A nanobody against an RNA-binding protein from Caballeronia choica

The surface this nanobody covers is mostly β-sheet. It combines a hydrophobic patch, several acidic side chains and a strand whose backbone is available for hydrogen bonding. The target is an RNA-binding protein from Caballeronia choica, and the sequence used may be just one domain of it. All structures and binding changes here are a model's predictions, not observations.

Target sequence: MADLWMGNVEPGTTDEEIKEFLIKYGFPPFDAIEHIEGDGSRPAVLLTFAGVGPEALRHLQPRVHDMFWKNHKINVQVMKDRSE

Starting nanobody: QVQLQESGGGLVQAGGSLTLSCAVSGLTSSDSGVGWFRQAPGKEREFVAAIRWNSGRTYYTDSVKGRFTISRDNAKNTVFLQMNSLKPEDTAVYYCAAFEPIERLSGGSTRFRAYWGQGTQVTVSS

In silico complex, binder last:
């Protein structure tokens, strides 16, 4: 299991749009999504991928990080659980 | 009302340590998360670390792994960020944030509202 933070997503972007975009750039489909409502700007999503580890996401993350998508430069960060 | 108050920022030499604190009040759900973000001048605000209020599950961005530790005081509504081995690139305004669930969506996803503190400056000199 691995988690991905995607920040600065255009308000109103649907779960399907996000999934299709990431699949286009080689990501597996995410298994869960949590929406972080911004304080009037810069909404984000936390994505969970059940079938892959963080290393797989690290190889893919540079393909989309800092890309202009839907008029915004998106911030994509691989997240780690420090439990070990 | 959710309220967040950061403290512990300041000026520190490279290689040094700081502990940031965030006093949190007004959380209404155990499914909430609390975390830290940072923003350097001219850059986008970036995620640093977060902890789930109930489960204690932690999240870290790769650039701070092994150097920063997020924790929560079990007896109080306070979240800490222990920052070790600080580097000049860690210089930023650090914001505490809380994420409260506001809507369960069909398909199992959840929408959260973010609440932000006013920020505390961390400056790491060489």
């Amino acid at each position: 299991m691995a988690d991905l933070w995607m920040g600065n997503v255009e308000p109103g972007t649907t779960d399907e749009e996000i999934k299709e975009f990431l699949i286009k750039y080689g990501f597996p489909p995410f298994d869960a999504i949590e929406h972080i409502e911004g304080d009037g700007s810069r909404p984000a999503v936390l994505l969970t991928f059940a079938g892959v580890g963080p290393e797989a996401l690290r190889h893919l993350q540079p393909r989309v990080h800092d890309m202009f998508w839907k008029n915004h430069k998106i911030n994509v960060q691989v997240m780690k659980d420090r439990s070990e | 009302q959710v309220q967040l108050q950061e403290s512990g920022g300041g000026l520190v030499q490279a290689g040094g340590s700081l502990t940031l604190s965030c006093a949190v009040s007004g959380l209404t759900s155990s499914d909430s998360g609390v975390g830290w973000f940072r923003q350097a001048p001219g850059k986008e605000r970036e995620f640093v670390a977060a902890i789930r209020w109930n489960s204690g599950r932690t999240y870290y961005t790769d650039s701070v792994k092994g150097r920063f530790t997020i924790s929560r005081d079990n007896a109080k509504n306070t979240v800490f960020l222990q920052m070790n081995s600080l580097k000049p690139e860690d210089t930023a305004v650090y914001y505490c944030a809380a994420f409260e669930p506001i809507e369960r969506l069909s398909g199992g996803s959840t929408r959260f509202r973010a609440y932000w503190g006013q920020g505390t400056q961390v400056t790491v000199s060489s």

Numbering runs sequentially along each chain, not by an antibody scheme. The binder's CDR3 lies along the target strand from Ile33 to Glu37, its CDR2 meets target Asp3, Glu34 and Asp81, and its framework covers target Trp5 and Met79. Every substitution is in the binder, and each variant is compared with the parent sequence, the best design up to that point.

Arg57Ile replaces a CDR2 arginine that forms a salt bridge with target Asp3. For this variant, the interface is predicted to bind worse. The isoleucine only grazes target Asp81, and a short nonpolar side chain probably has little to offer between these acidic residues.

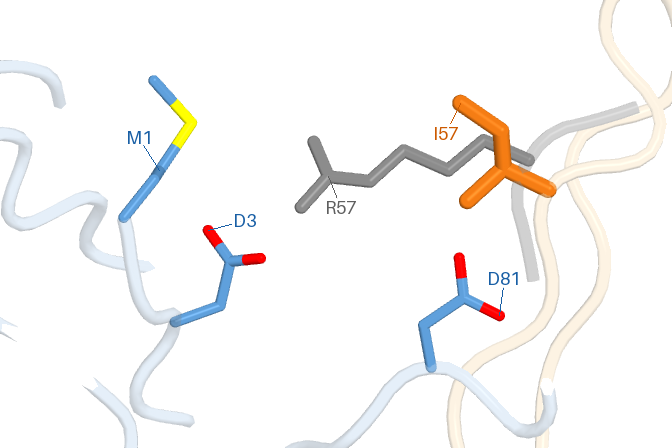
Arg57Ile with target Met1, Asp3 and Asp81, showing the old side chain in gray, the new one in orange and the target's residues in blue. These views use one predicted model apiece and draw its polar contacts as dashes; some don't hold up in repeat predictions, and the text doesn't count them.

Thr58Tyr changes the neighboring residue, which hydrogen-bonds to target Asp81. With this substitution, predicted binding goes down. The tyrosine rests against target Arg82 instead, and binder Thr110 gains a backbone hydrogen bond with target Ile33. Apparently these do not compensate for the threonine's polar contact.

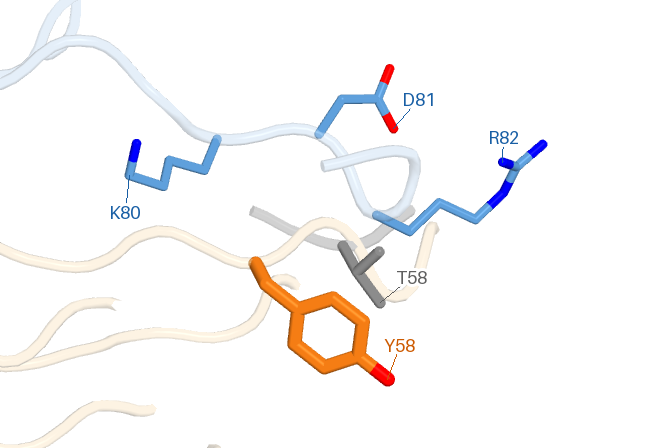
Thr58Tyr with target Lys80, Asp81 and Arg82.

Phe112Val shrinks a CDR3 side chain that packs against target Glu34 and Ile36, while its backbone bonds to target His35 and Glu37. The modelled effect on binding is about neutral. Valine keeps all these contacts, though others shift around it, suggesting that an aromatic ring is not essential here. The parent sequence retains phenylalanine.

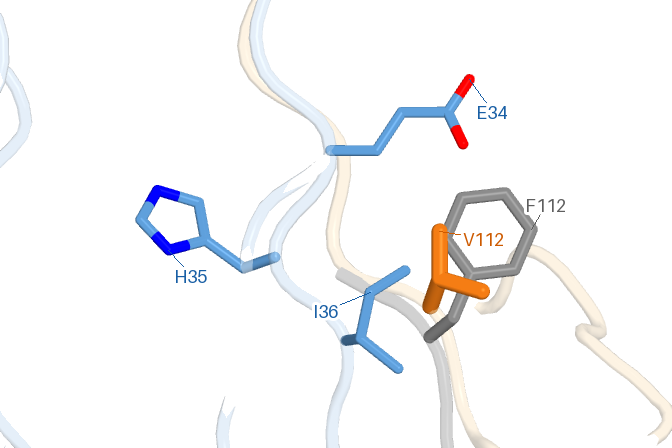
Phe112Val with target Glu34, His35 and Ile36.

Phe112Gly removes that side chain from target Glu34 and Ile36 altogether. This variant is predicted to bind far worse, and its position on the target becomes uncertain. Glycine probably both leaves the isoleucine uncovered and loosens a backbone that has to pair with the target strand.

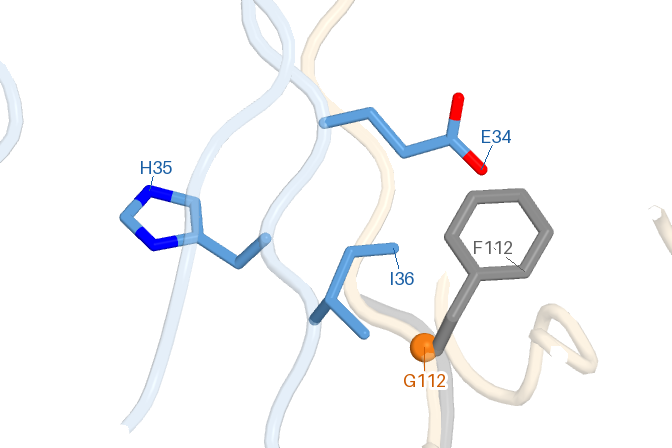
Phe112Gly with target Glu34, His35 and Ile36.

Phe112Lys puts a positive charge where the ring meets target Glu34 and Ile36. If you make this substitution, expected binding goes down. Lysine forms a salt bridge with Glu34 and keeps the backbone bonds and the Ile36 contact, while binder Phe47 loses its bond to target Gln77. The new ion pair may not repay the cost of bringing a charge into a partly hydrophobic site.

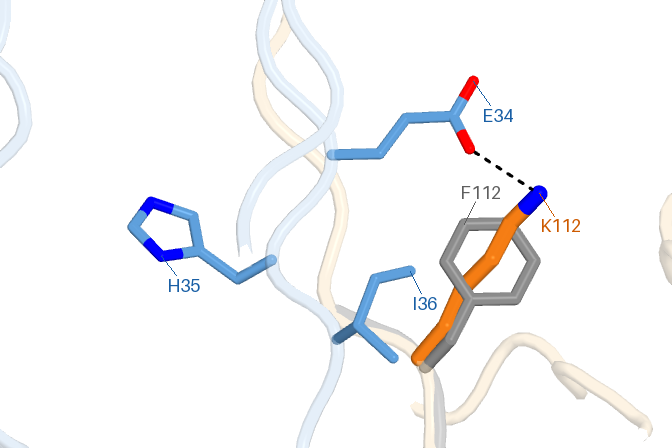
Phe112Lys with target Glu34, His35 and Ile36.

Tyr59Phe/Arg113Phe alters a CDR2 tyrosine lying against target Asp3, Leu46 and Met79, and a CDR3 arginine salt-bridged to target Glu37. The pair's computed effect on binding is negative. Binder Phe59 keeps Asp3 and Met79 but loses Leu46, and binder Phe113 trades the salt bridge for packing on target Gly38. Either loss could be responsible.

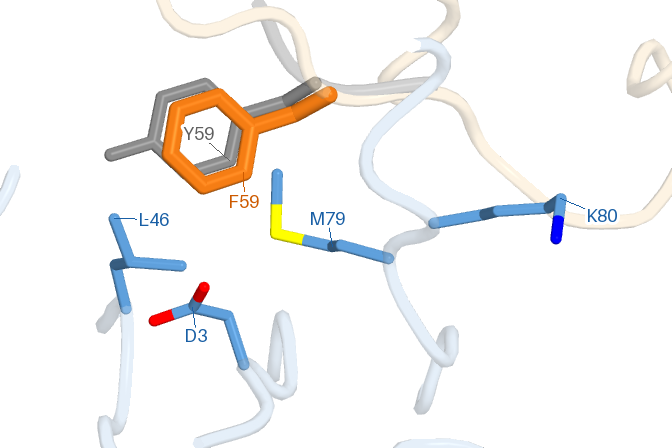
Tyr59Phe, part of the double substitution, with target Asp3, Leu46, Met79 and Lys80.

Thr58Gln/Ser109Tyr enlarges the threonine bonded to target Asp81 and a CDR3 serine that rests on target Ile33. For this variant, the interface is predicted to bind far worse, and no reliable complex emerges. Crowding is plausible at either site, but the two effects cannot be separated.

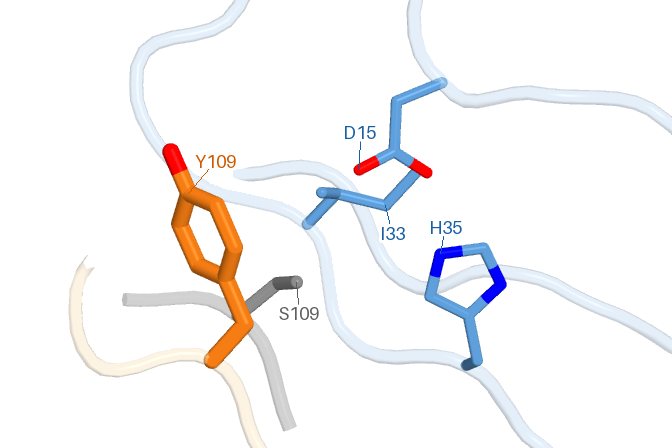
Ser109Tyr, laid onto the parent's pose, with target Asp15, Ile33 and His35.

Arg111Asn shortens a CDR3 residue that lies against target His35. Predicted binding goes down sharply, and the model cannot place the binder with confidence. That modest contact does not explain so large a loss, although the arginine's positive charge may matter near target Glu37.

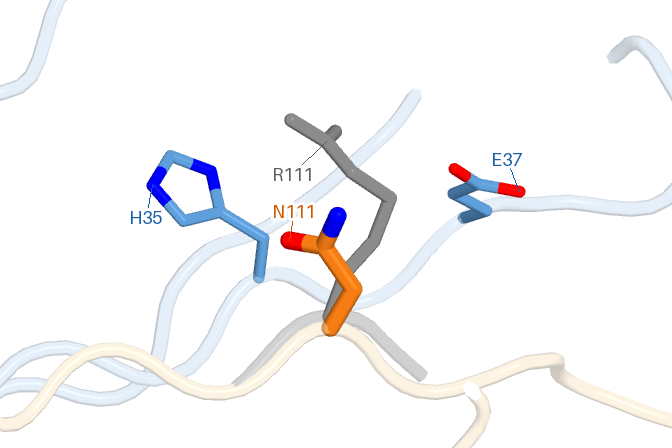
Arg111Asn with target His35 and Glu37.

Tyr59Ala cuts the side chain covering target Asp3, Leu46 and Met79 back to a methyl group. The modelled effect is strongly negative, with no dependable binding geometry. Alanine is presumably too short to reach this part of the sheet.

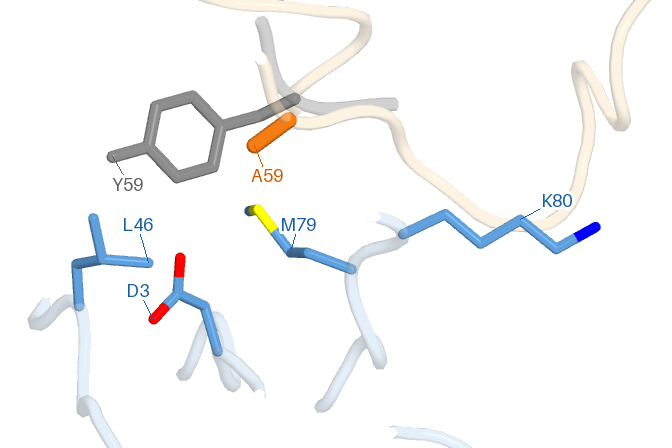
Tyr59Ala with target Asp3, Leu46, Met79 and Lys80.

Tyr59Asp replaces the same ring over target Asp3, Leu46 and Met79 with a carboxylate. This variant is also expected to bind far worse, and its placement is unresolved. Aspartate would cover little of the methionine and bring negative charge near Asp3, and both probably count against it.

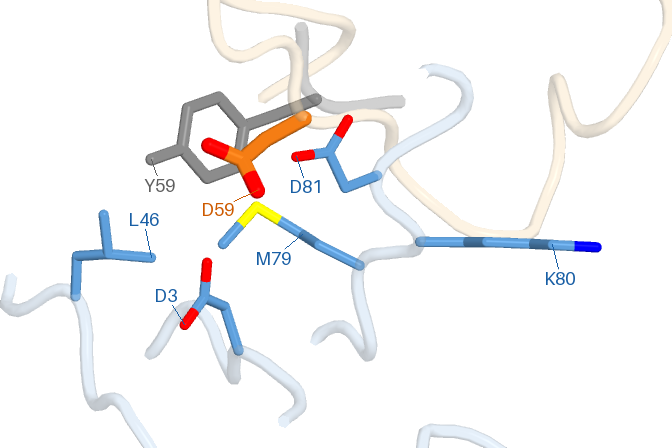
Tyr59Asp with target Asp3, Leu46, Met79, Lys80 and Asp81.

Arg52His changes the CDR2 arginine that pairs with target Glu34. With this substitution, computed binding falls steeply and the model settles on no convincing complex. Histidine is shorter and mostly uncharged at neutral pH, so it probably cannot sustain the salt bridge.

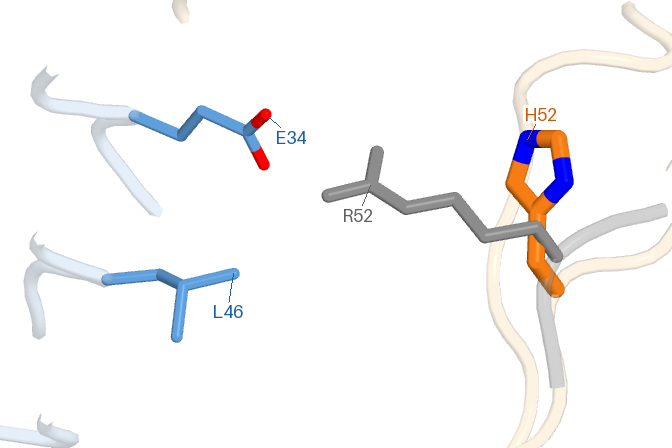
Arg52His with target Glu34 and Leu46.

Arg113Glu reverses the charge of the residue salt-bridged to target Glu37. Its predicted effect on binding is negative. The glutamate makes only glancing contact with target Glu37 and Gly38. Losing the ion pair is the likely cause, and may also have contributed in the earlier variant containing Arg113Phe.

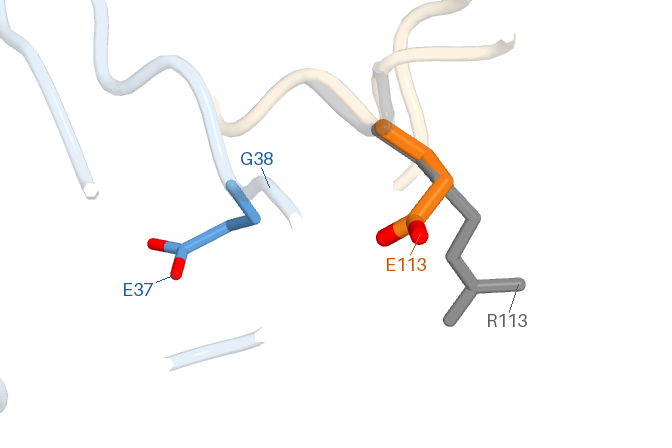
Arg113Glu with target Glu37 and Gly38.

Gly107Ala/Thr110Ala changes two CDR3 residues: a glycine with no persistent target contact and a threonine whose backbone bonds to target His35. For this variant, the interface is predicted to bind better, and it becomes the parent sequence. Binder Ala107 still makes no lasting contact, but the backbones of binder Ala110 and Gly108 now bond to target Ile33, and the His35 bond remains. Binder Ser109 moves from Ile33 to a hydrogen bond with target Asp15. Longer pairing with the strand seems to outweigh a new approach between like charges, binder Arg45 and target Arg42. Neither alanine can be credited alone.

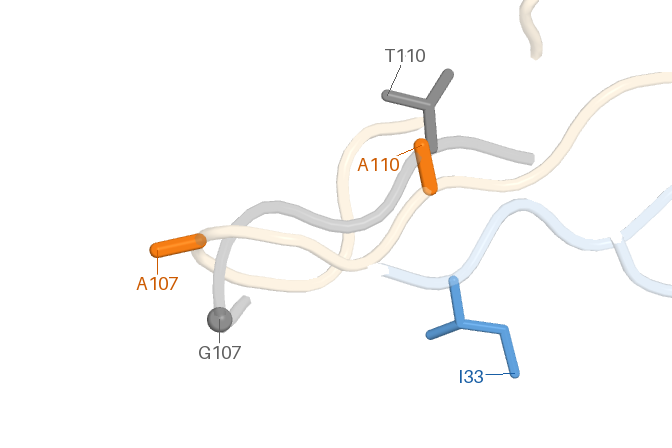
Gly107Ala/Thr110Ala with target Ile33.

Gly108Ile adds a side chain to the residue whose backbone now bonds to target Ile33. If you make this substitution, predicted binding goes up, so it is carried forward. The isoleucine keeps that bond and packs against target Asp31. Elsewhere, binder Phe99 reaches target Trp5 and binder Arg45 moves away from target Arg42, while binder Arg111 leaves target His35. Added packing and a β-branched residue's preference for extended backbone may both help.

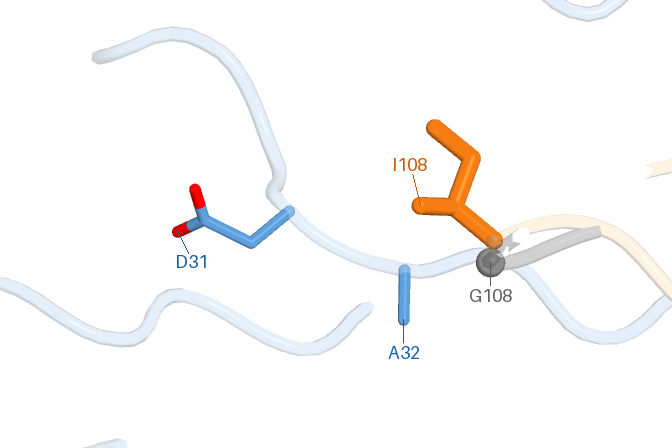
Gly108Ile with target Asp31 and Ala32.

Ala110Asp introduces a charge at a residue that holds target Ile33 and His35 through its backbone. The expected effect on binding is roughly neutral, and alanine stays. Both backbone bonds survive, although the aspartate sits near the like charge of target Glu34. This position appears to contribute mainly through its main chain.

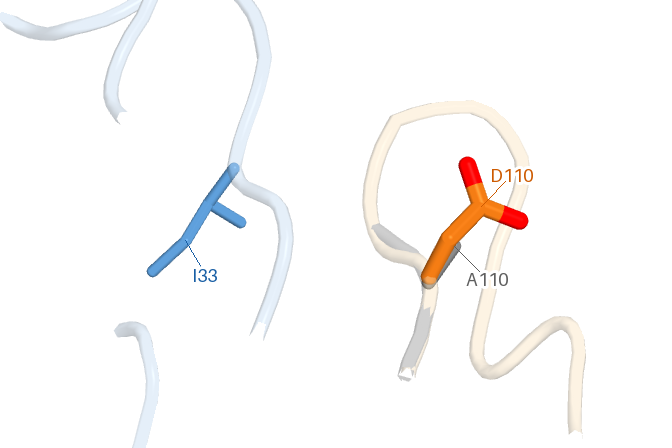
Ala110Asp with target Ile33.

Tyr59Arg replaces the tyrosine, which in the current parent sequence packs against target Asp3 and Met79. This variant is predicted to bind better and becomes the new parent sequence. Arginine preserves both packing contacts and adds a salt bridge with Asp3. Unlike alanine or aspartate, it is long enough to cover the site, and it ends in a complementary charge, which probably explains the gain.

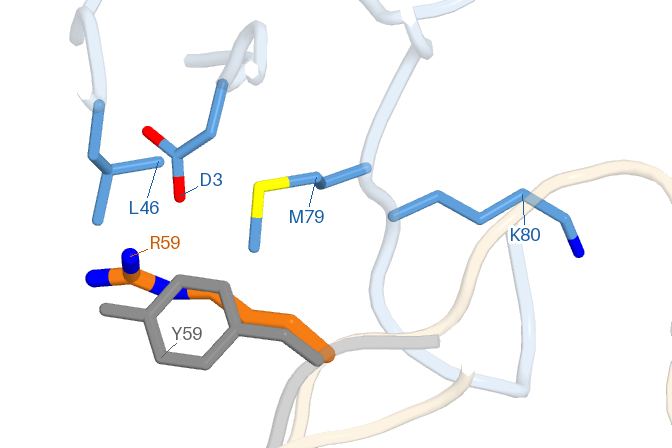
Tyr59Arg with target Asp3, Leu46, Met79 and Lys80.

Ser109Glu changes the serine now hydrogen-bonded to target Asp15. With this substitution, modelled binding goes down sharply. The glutamate packs on target Ile33 but sets its charge beside Asp15, and binder Ile108 loses contact with target Asp31. Exchanging a hydrogen bond for repulsion probably unsettles this stretch of the loop.

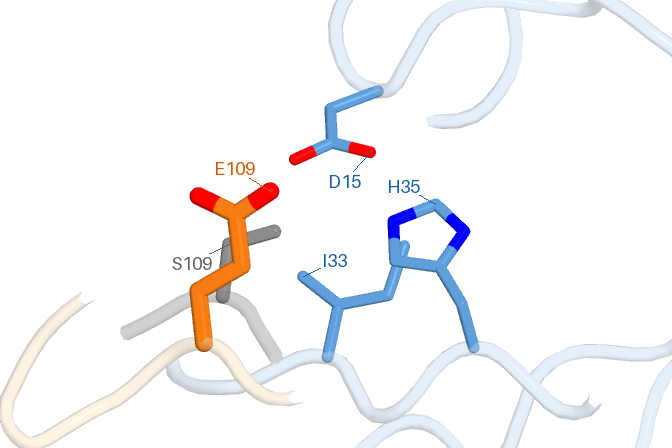
Ser109Glu with target Asp15, Ile33 and His35.

Phe112Asn places a small polar amide where the ring packs against target Glu34 and Ile36. The predicted effect on binding is negative. Asparagine keeps the backbone pairing, touches Ile36 and adds hydrogen bonds to Glu34 and the backbone of target His35. As with lysine, extra polar contacts seem a poor exchange for the nonpolar cover that phenylalanine or valine provides.

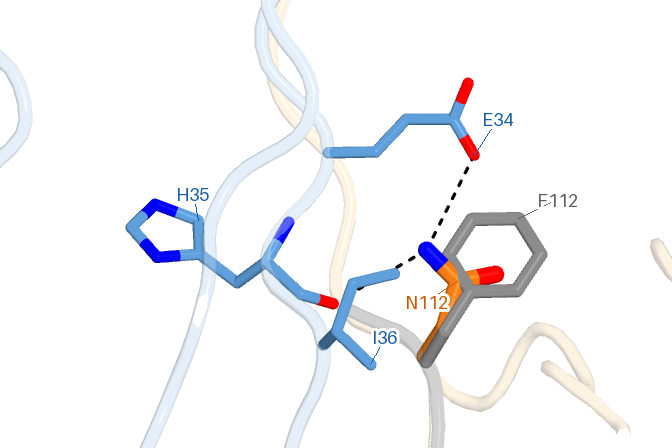
Phe112Asn with target Glu34, His35 and Ile36.

The best design overall is Tyr59Arg/Gly107Ala/Gly108Ile/Thr110Ala. It is predicted to bind far better than the starting nanobody, and its interface is modelled with confidence.

Final sequence: QVQLQESGGGLVQAGGSLTLSCAVSGLTSSDSGVGWFRQAPGKEREFVAAIRWNSGRTRYTDSVKGRFTISRDNAKNTVFLQMNSLKPEDTAVYYCAAFEPIERLSAISARFRAYWGQGTQVTVSS

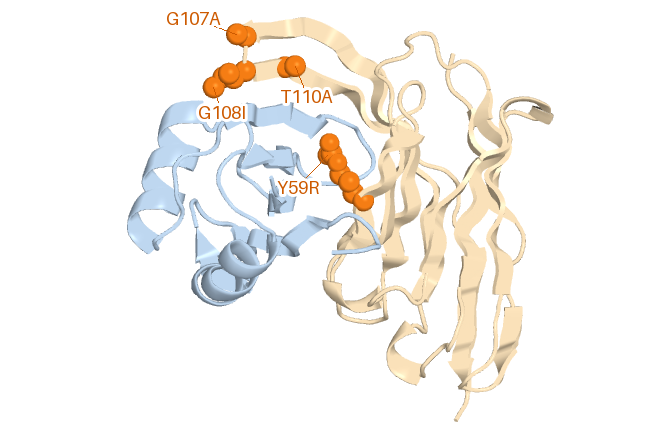
The whole final complex, with the target in pale blue, the binder in pale orange and the side chains that differ from the start as orange spheres.

The predictions favor a binder whose CDR3 pairs with the target strand at Ile33, His35 and Glu37, using the backbone of binder positions 108, 110, 112 and 114. Along this stretch they favor isoleucine over glycine at 108, a small hydrogen-bond donor such as serine at 109 facing target Asp15, and a nonpolar side chain at 112 over target Ile36. Phenylalanine and valine perform similarly there, as do alanine and aspartate at 110. The alanines at 107 and 110 are supported only as a pair.

Around the strand, the predictions favor long, positively charged side chains facing the target's acids: binder Arg52 at target Glu34, binder Arg57 at target Asp3 and Asp81, binder Arg59 at target Asp3 and across Met79, and binder Arg111 near target Glu37. Arginine is also preferred to glutamate at 113, and threonine to tyrosine at 58, although neither is among the final model's contacts. In the framework, binder Phe37 and Phe47 cover target Trp5, binder Tyr60 pairs with the backbone of target Lys80, and binder Asp62 meets target Arg58. These contacts persist from the start, but no substitution tests them.

The changes to avoid, on these predictions, are acidic residues at binder positions 59, 109 and 113, short side chains at 59, shorter uncharged replacements for the arginines at 52, 57 and 111, and glycine or polar residues at 112, even when they offer an extra hydrogen bond or salt bridge.